# Side-chain replacements in a nanobody against a Rieske protein

The target is a Rieske domain-containing protein from Cytophagales: MKSFKLFDSKNELLERMGVNERSIVRIGDHRICLVLNAGEFHAFDHLCPHNQHSLFEGTINYKNEVVCPLHSYRFSLKDGSECEQRTKPLRIHALKIENDGVFLQVND

The starting binder is a nanobody, numbered sequentially along its chain: EVQLVESGGGLVQPGRSLTLSCAASGFRVSDYRMGWYRQAPGKQRELVAAILGSRPQNADSVKGRFTISRDNAKNSIYLQMNSLRPEDTALYYCAAFDVSRQKQYWGQGTQVTVSS

The target site combines hydrophobic residues, including helical Leu14, loop residue Val19 and strand residues Leu36 and Phe41, with charged ones such as Lys10, Glu15 and Glu21. The nanobody meets it with its binding loops, CDR1 to CDR3, and framework residues Tyr37 and Leu47.

All structures and outcomes here are computed, and none is a laboratory measurement. Each variant makes one replacement in the reference, the best binder so far.

## Phe97 to Asp

Problem: What does replacing Phe97 with Asp in CDR3 do?

Solution: Predicted affinity decreases. Phe97 rests against target Leu14, Leu36, Gly39 and Phe41, while the variant has no reliable pose. Burying a charge in this greasy patch is probably costly.

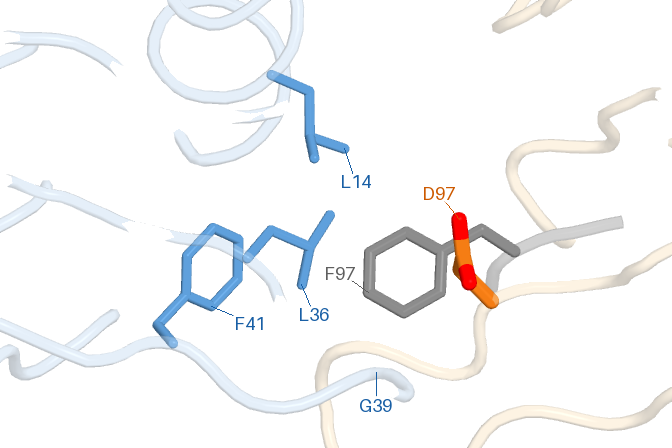
Phe97 to Asp, with the old side chain gray, the new one orange, and target Leu14, Leu36, Gly39 and Phe41 blue. Here and below, any dashes link polar atoms that lie close in one sampled model; the description keeps to bonds found in a majority of the models.

## Leu52 to Val

Problem: How does Val fare in place of Leu52 in CDR2?

Solution: It is inferior by the score. Leu52 lies against Asn11 and Leu14 on the target helix. The variant's placement is uncertain, but Val may be too short to reach them.

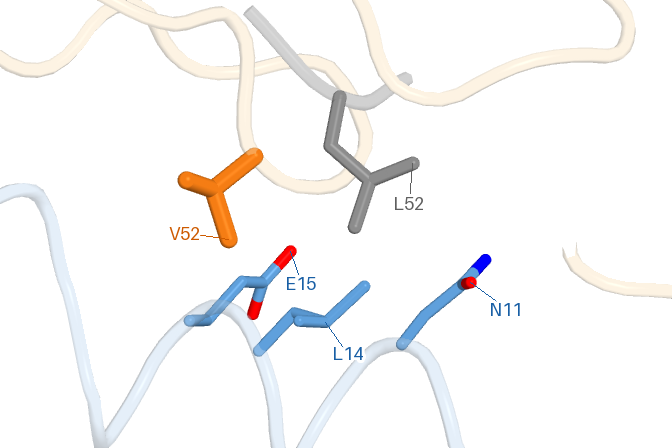
Leu52 to Val, overlaid on the reference pose by target Asn11, Leu14 and Glu15.

## Leu52 to Gln

Problem: What about polar Gln at position 52?

Solution: It is predicted to impair binding. No dependable pose emerges, though an amide plausibly suits target Leu14 less well than a hydrocarbon does.

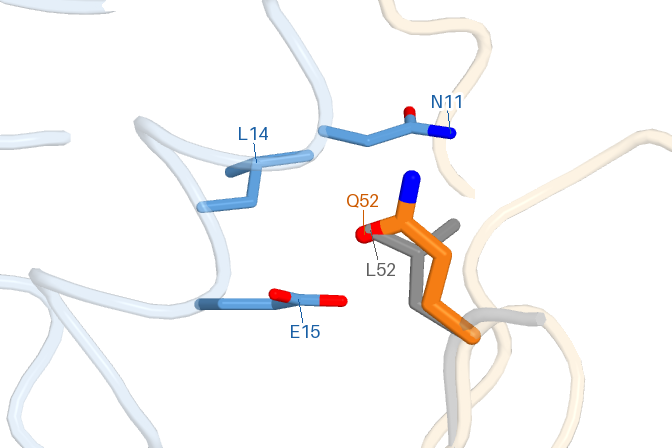
Leu52 to Gln, overlaid on the reference pose by target Asn11, Leu14 and Glu15.

## Arg33 to Ser

Problem: What happens when Arg33 in CDR1 becomes Ser?

Solution: Predicted affinity decreases. Arg33 leans on target Leu14 and forms a salt bridge, a pairing of opposite charges, with target Glu21. Small, neutral Ser probably does neither, although its pose is unresolved.

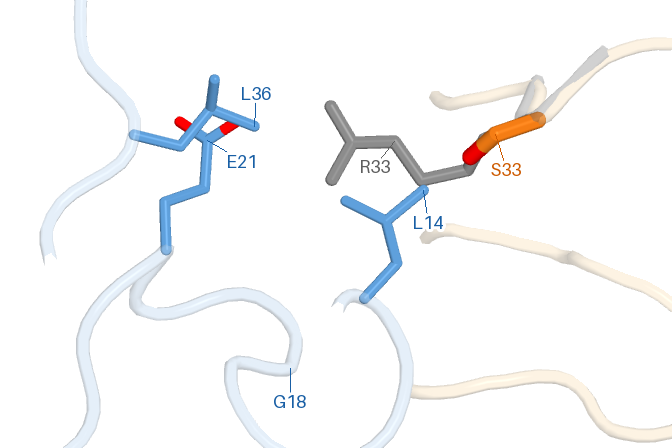
Arg33 to Ser, overlaid on the reference pose by target Leu14 and Glu21.

## Leu52 to Gly

Problem: How does Gly compare with Leu52?

Solution: The variant is inferior by the score and cannot be placed with confidence. Gly leaves no side chain to cover the target helix and may also loosen CDR2.

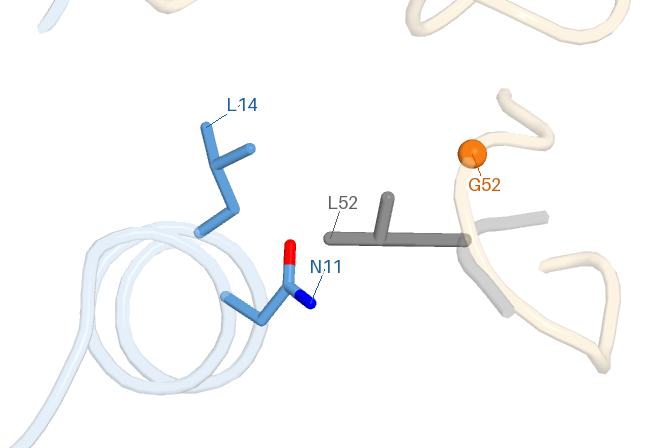
Leu52 to Gly beside target Asn11 and Leu14.

## Gln57 to Val

Problem: What follows from changing Gln57 in CDR2 to Val?

Solution: The replacement is predicted to impair binding. Gln57 hydrogen-bonds to the backbone of target Glu15, which Val's side chain cannot do. With no trustworthy pose, either polarity or shape could be responsible.

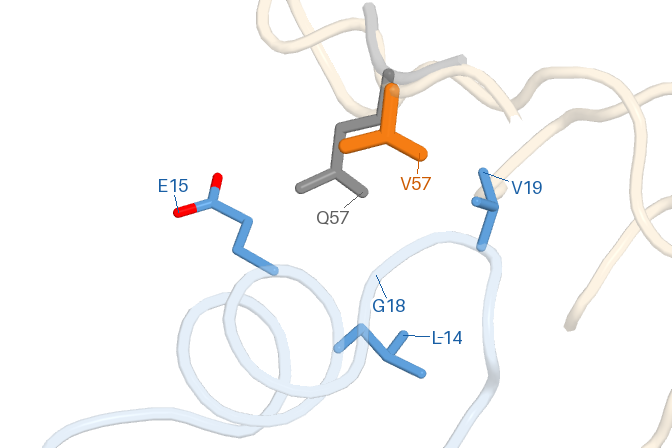
Gln57 to Val, overlaid on the reference pose by target Leu14, Glu15, Gly18 and Val19.

## Arg33 to Lys

Problem: What does exchanging Arg33 for Lys do?

Solution: Predicted affinity decreases, and the pose becomes uncertain. Lys keeps the positive charge, so target Glu21 may favor the longer reach and broader hydrogen bonding of Arg's guanidinium group.

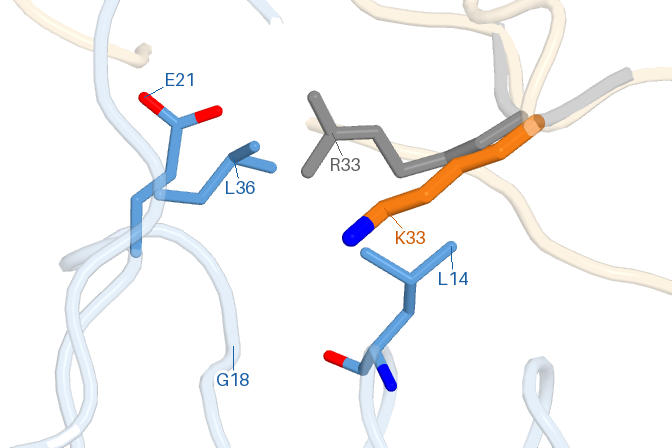
Arg33 to Lys, overlaid on the reference pose by target Leu14 and Glu21.

## Arg33 to Asn

Problem: How does Asn fare at position 33?

Solution: It is inferior by the score, with no settled pose. Asn can hydrogen-bond, but it is uncharged and probably too short to engage target Glu21.

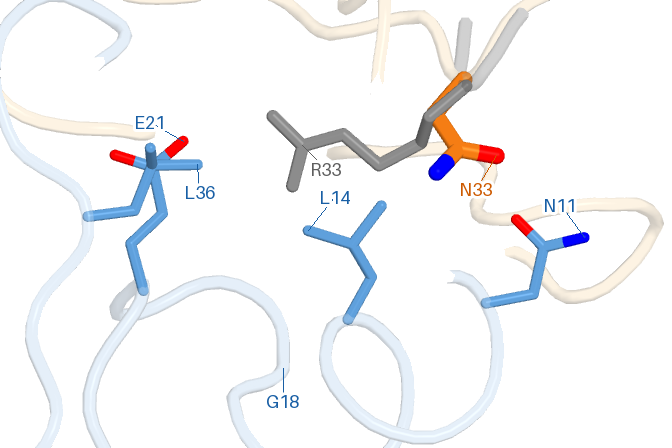
Arg33 to Asn among target Asn11, Leu14, Gly18, Glu21 and Leu36.

## Arg33 to Phe

Problem: What if Arg33 becomes aromatic Phe?

Solution: This is predicted to impair binding. The geometry is unclear, but even a ring covering target Leu14 could not replace the salt bridge to target Glu21.

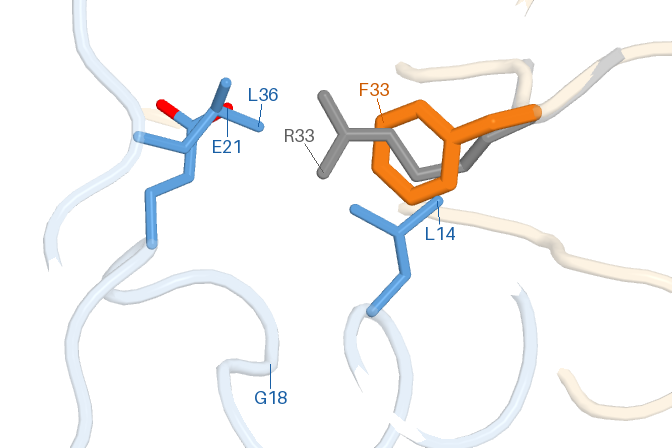
Arg33 to Phe, overlaid on the reference pose by target Leu14 and Glu21.

## Ser100 to Asp

Problem: What happens when Ser100 in CDR3 becomes Asp?

Solution: Predicted affinity increases, and this variant replaces the starting binder as the reference. Ser100 hydrogen-bonds to target Lys10, whereas Asp100 lies against that lysine and forms a salt bridge with it. The complementary charge likely explains the gain.

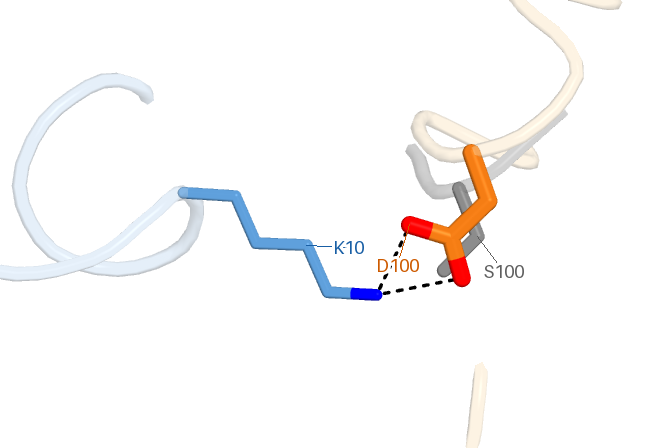
Ser100 to Asp beside target Lys10.

## Gln102 to Glu

Problem: What happens when Gln102 in CDR3 becomes Glu?

Solution: Predicted affinity decreases sharply. Gln102 sits against target Phe41, while the variant lacks a reliable pose. Glu has nearly the same shape, so repulsion from nearby target Glu40 or the loss of a hydrogen-bond donor may be the cause.

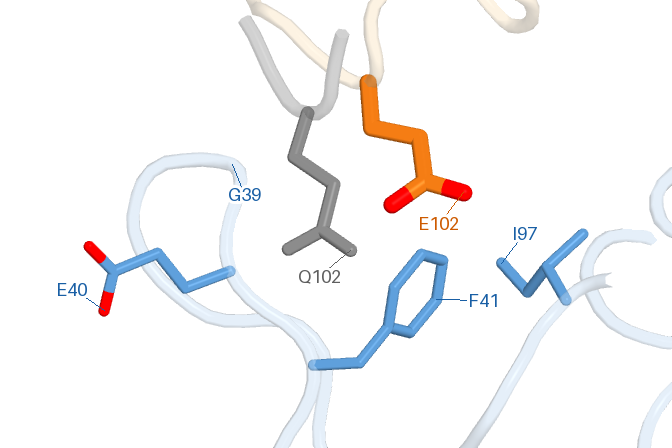
Gln102 to Glu, overlaid on the reference pose by target Gly39, Glu40, Phe41 and Ile97.

## Phe97 to Leu

Problem: How does Leu compare with Phe97?

Solution: It is far superior by the score and joins Asp100 in the reference. Leu97 keeps the contacts with target Leu14, Leu36 and Gly39 but gives up Phe41. Binder Val99 now reaches target Ile97, and binder Gln102 meets target Glu40 and hydrogen-bonds to the backbone of target Phe41. Binder Gln57 loses its hydrogen bond. A smaller hydrophobic side chain may let CDR3 settle closer.

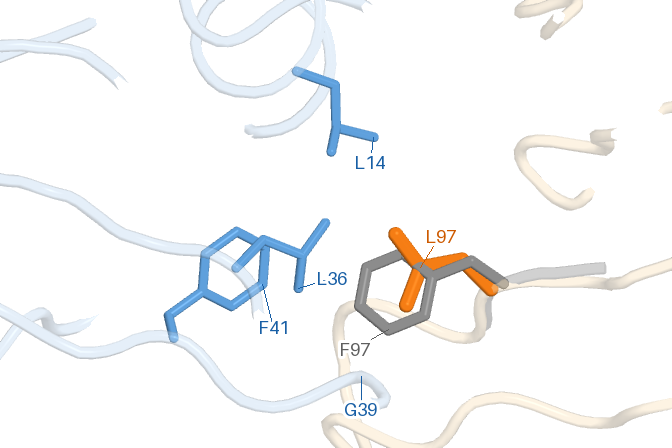
Phe97 to Leu among target Leu14, Leu36, Gly39 and Phe41.

## Arg33 to Lys, alongside Leu97 and Asp100

Problem: How does Lys at position 33 fare in this reference?

Solution: It is predicted to impair binding severely, and no convincing pose emerges. Charge alone again seems unable to reproduce Arg's fit against target Leu14 and Glu21.

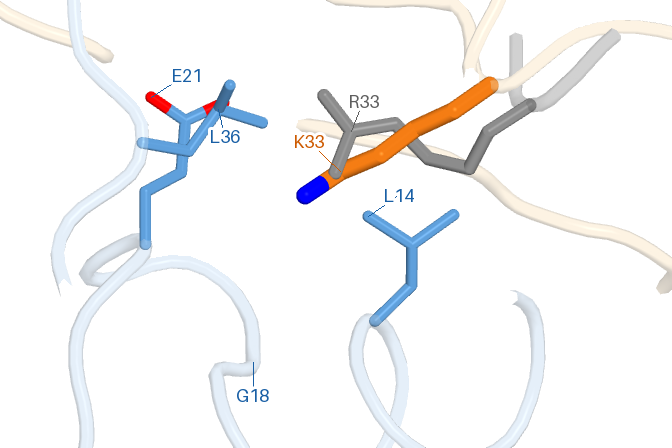
Arg33 to Lys among target Leu14, Gly18, Glu21 and Leu36.

## Ala59 to Phe

Problem: What does replacing Ala59 with Phe in CDR2 do?

Solution: The variant is far inferior by the score. Ala59 grazes target Val19, while Phe finds no lasting contact. Binder Arg55 loses its salt bridge to target Glu15, and binder Leu97 and Gln102 part from target Leu36 and Glu40, respectively. The bulky ring may shift the whole interface.

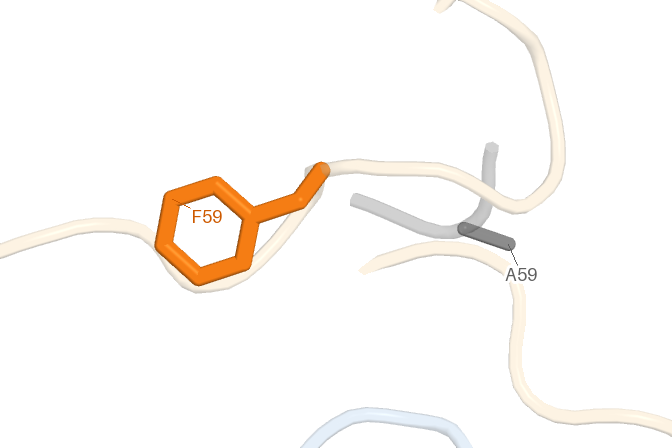
Ala59 to Phe, with the old binder overlaid on the new pose and no target residue near enough to draw.

## Leu52 to Ile

Problem: What if Leu52 becomes its isomer, Ile?

Solution: Predicted affinity is about unchanged, and the reference keeps Leu. Ile still touches target Leu14 and trades target Asn11 for Glu15, while binder Leu97 loses contact with target Leu14. Similar size and hydrophobicity appear to suffice.

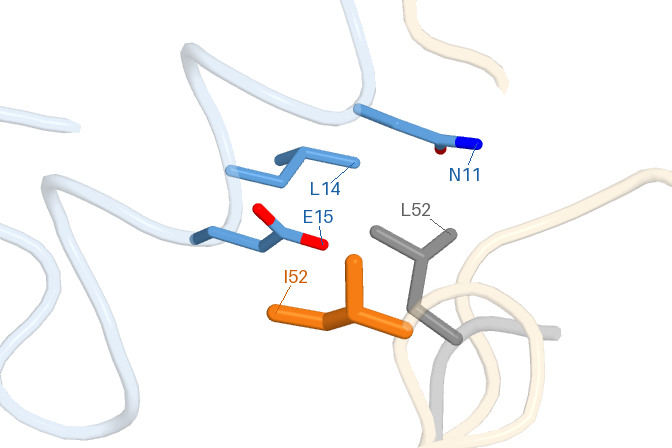
Leu52 to Ile beside target Asn11, Leu14 and Glu15.

## Arg33 to Leu

Problem: How does Leu fare in place of Arg33?

Solution: Predicted affinity decreases steeply, leaving the pose in doubt. Leu may mimic Arg's hydrocarbon stem, but it offers target Glu21 no charged partner.

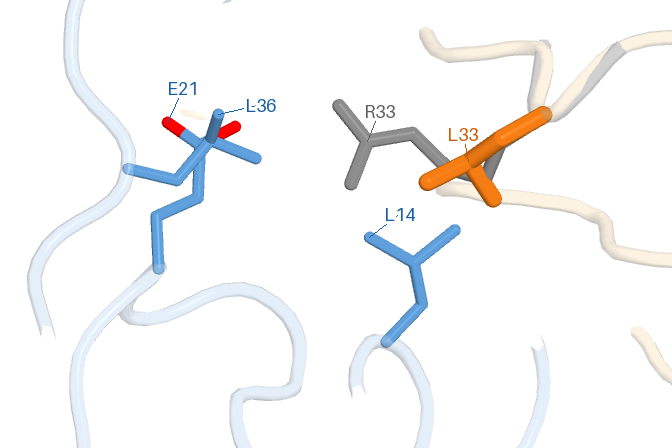
Arg33 to Leu, overlaid on the reference pose by target Leu14, Glu21 and Leu36.

## Gln57 to His

Problem: What follows from changing Gln57 to His?

Solution: The replacement is predicted to impair binding greatly. In this reference, Gln57 only brushes target Leu14, Glu15, Gly18 and Val19, and His still brushes Glu15 and Val19. These faint contacts do not explain so large a loss.

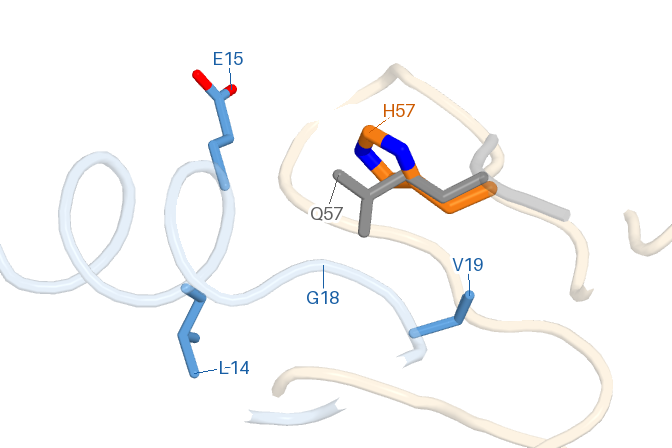
Gln57 to His near target Leu14, Glu15, Gly18 and Val19.

## Asn58 to Ile

Problem: How does Ile compare with Asn58 in CDR2?

Solution: The two are roughly level by the score, so Asn stays. Each merely skims target Val19, suggesting that this side chain contributes little.

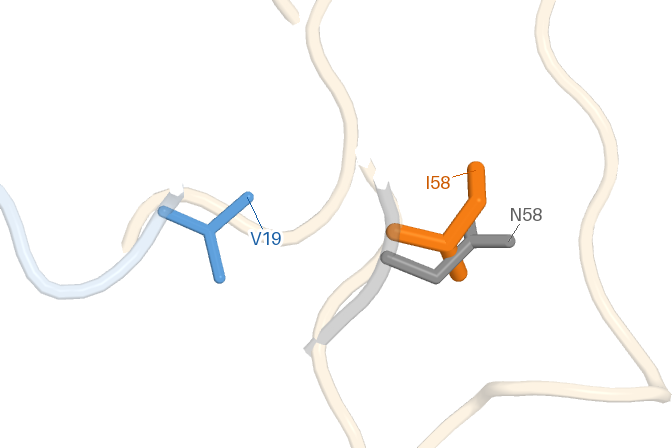
Asn58 to Ile near target Val19.

## Arg55 to Leu

Problem: What if Arg55 in CDR2 becomes Leu?

Solution: The variant is far inferior by the score. Arg55 forms a salt bridge with target Glu15, which Leu hardly reaches. Losing that charge pair is the likely cause.

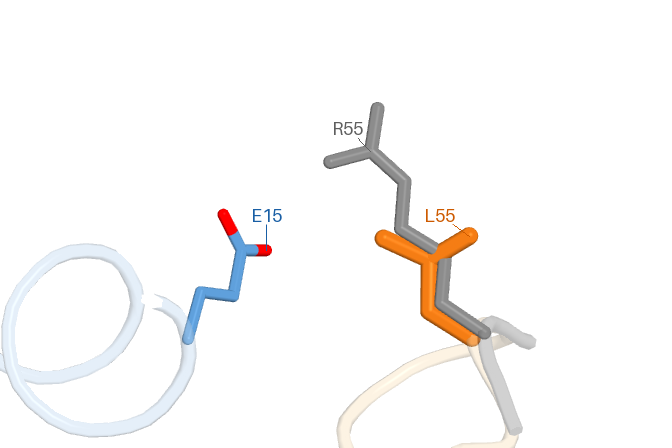
Arg55 to Leu beside target Glu15.

## Ser100 to Asp with Phe97 to Leu

The best design overall carries these two replacements: EVQLVESGGGLVQPGRSLTLSCAASGFRVSDYRMGWYRQAPGKQRELVAAILGSRPQNADSVKGRFTISRDNAKNSIYLQMNSLRPEDTALYYCAALDVDRQKQYWGQGTQVTVSS

It is far superior to the start by the score, and its interface is predicted with moderate confidence.

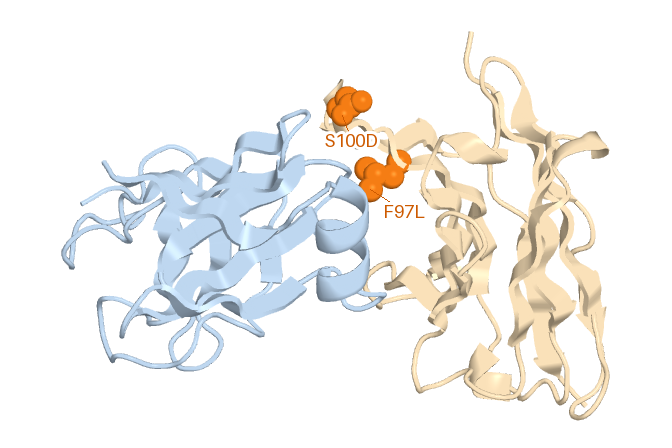
The final complex, with the target pale blue, the binder pale orange, and the side chains from Phe97 to Leu and Ser100 to Asp as orange spheres.

## What this target wants from a binder

The predictions favor hydrophobic cover for target Leu14, with Leu at binder position 97 and Leu or Ile at 52. Around it they favor matched charges: binder Arg33 with target Glu21, binder Arg55 with target Glu15, and binder Asp100 with target Lys10. Neutral Gln at binder position 102 suits target Glu40 and Phe41. Binder Tyr37, Leu47 and Val99 also line the modelled interface, though no variant tests them.

In the binder, the predictions disfavor replacing Arg33, even with Lys, or trading Arg55 for Leu. They also weigh against acids at 97 or 102, smaller or polar residues at 52, Val or His in place of Gln57, and bulky Phe in place of Ala59.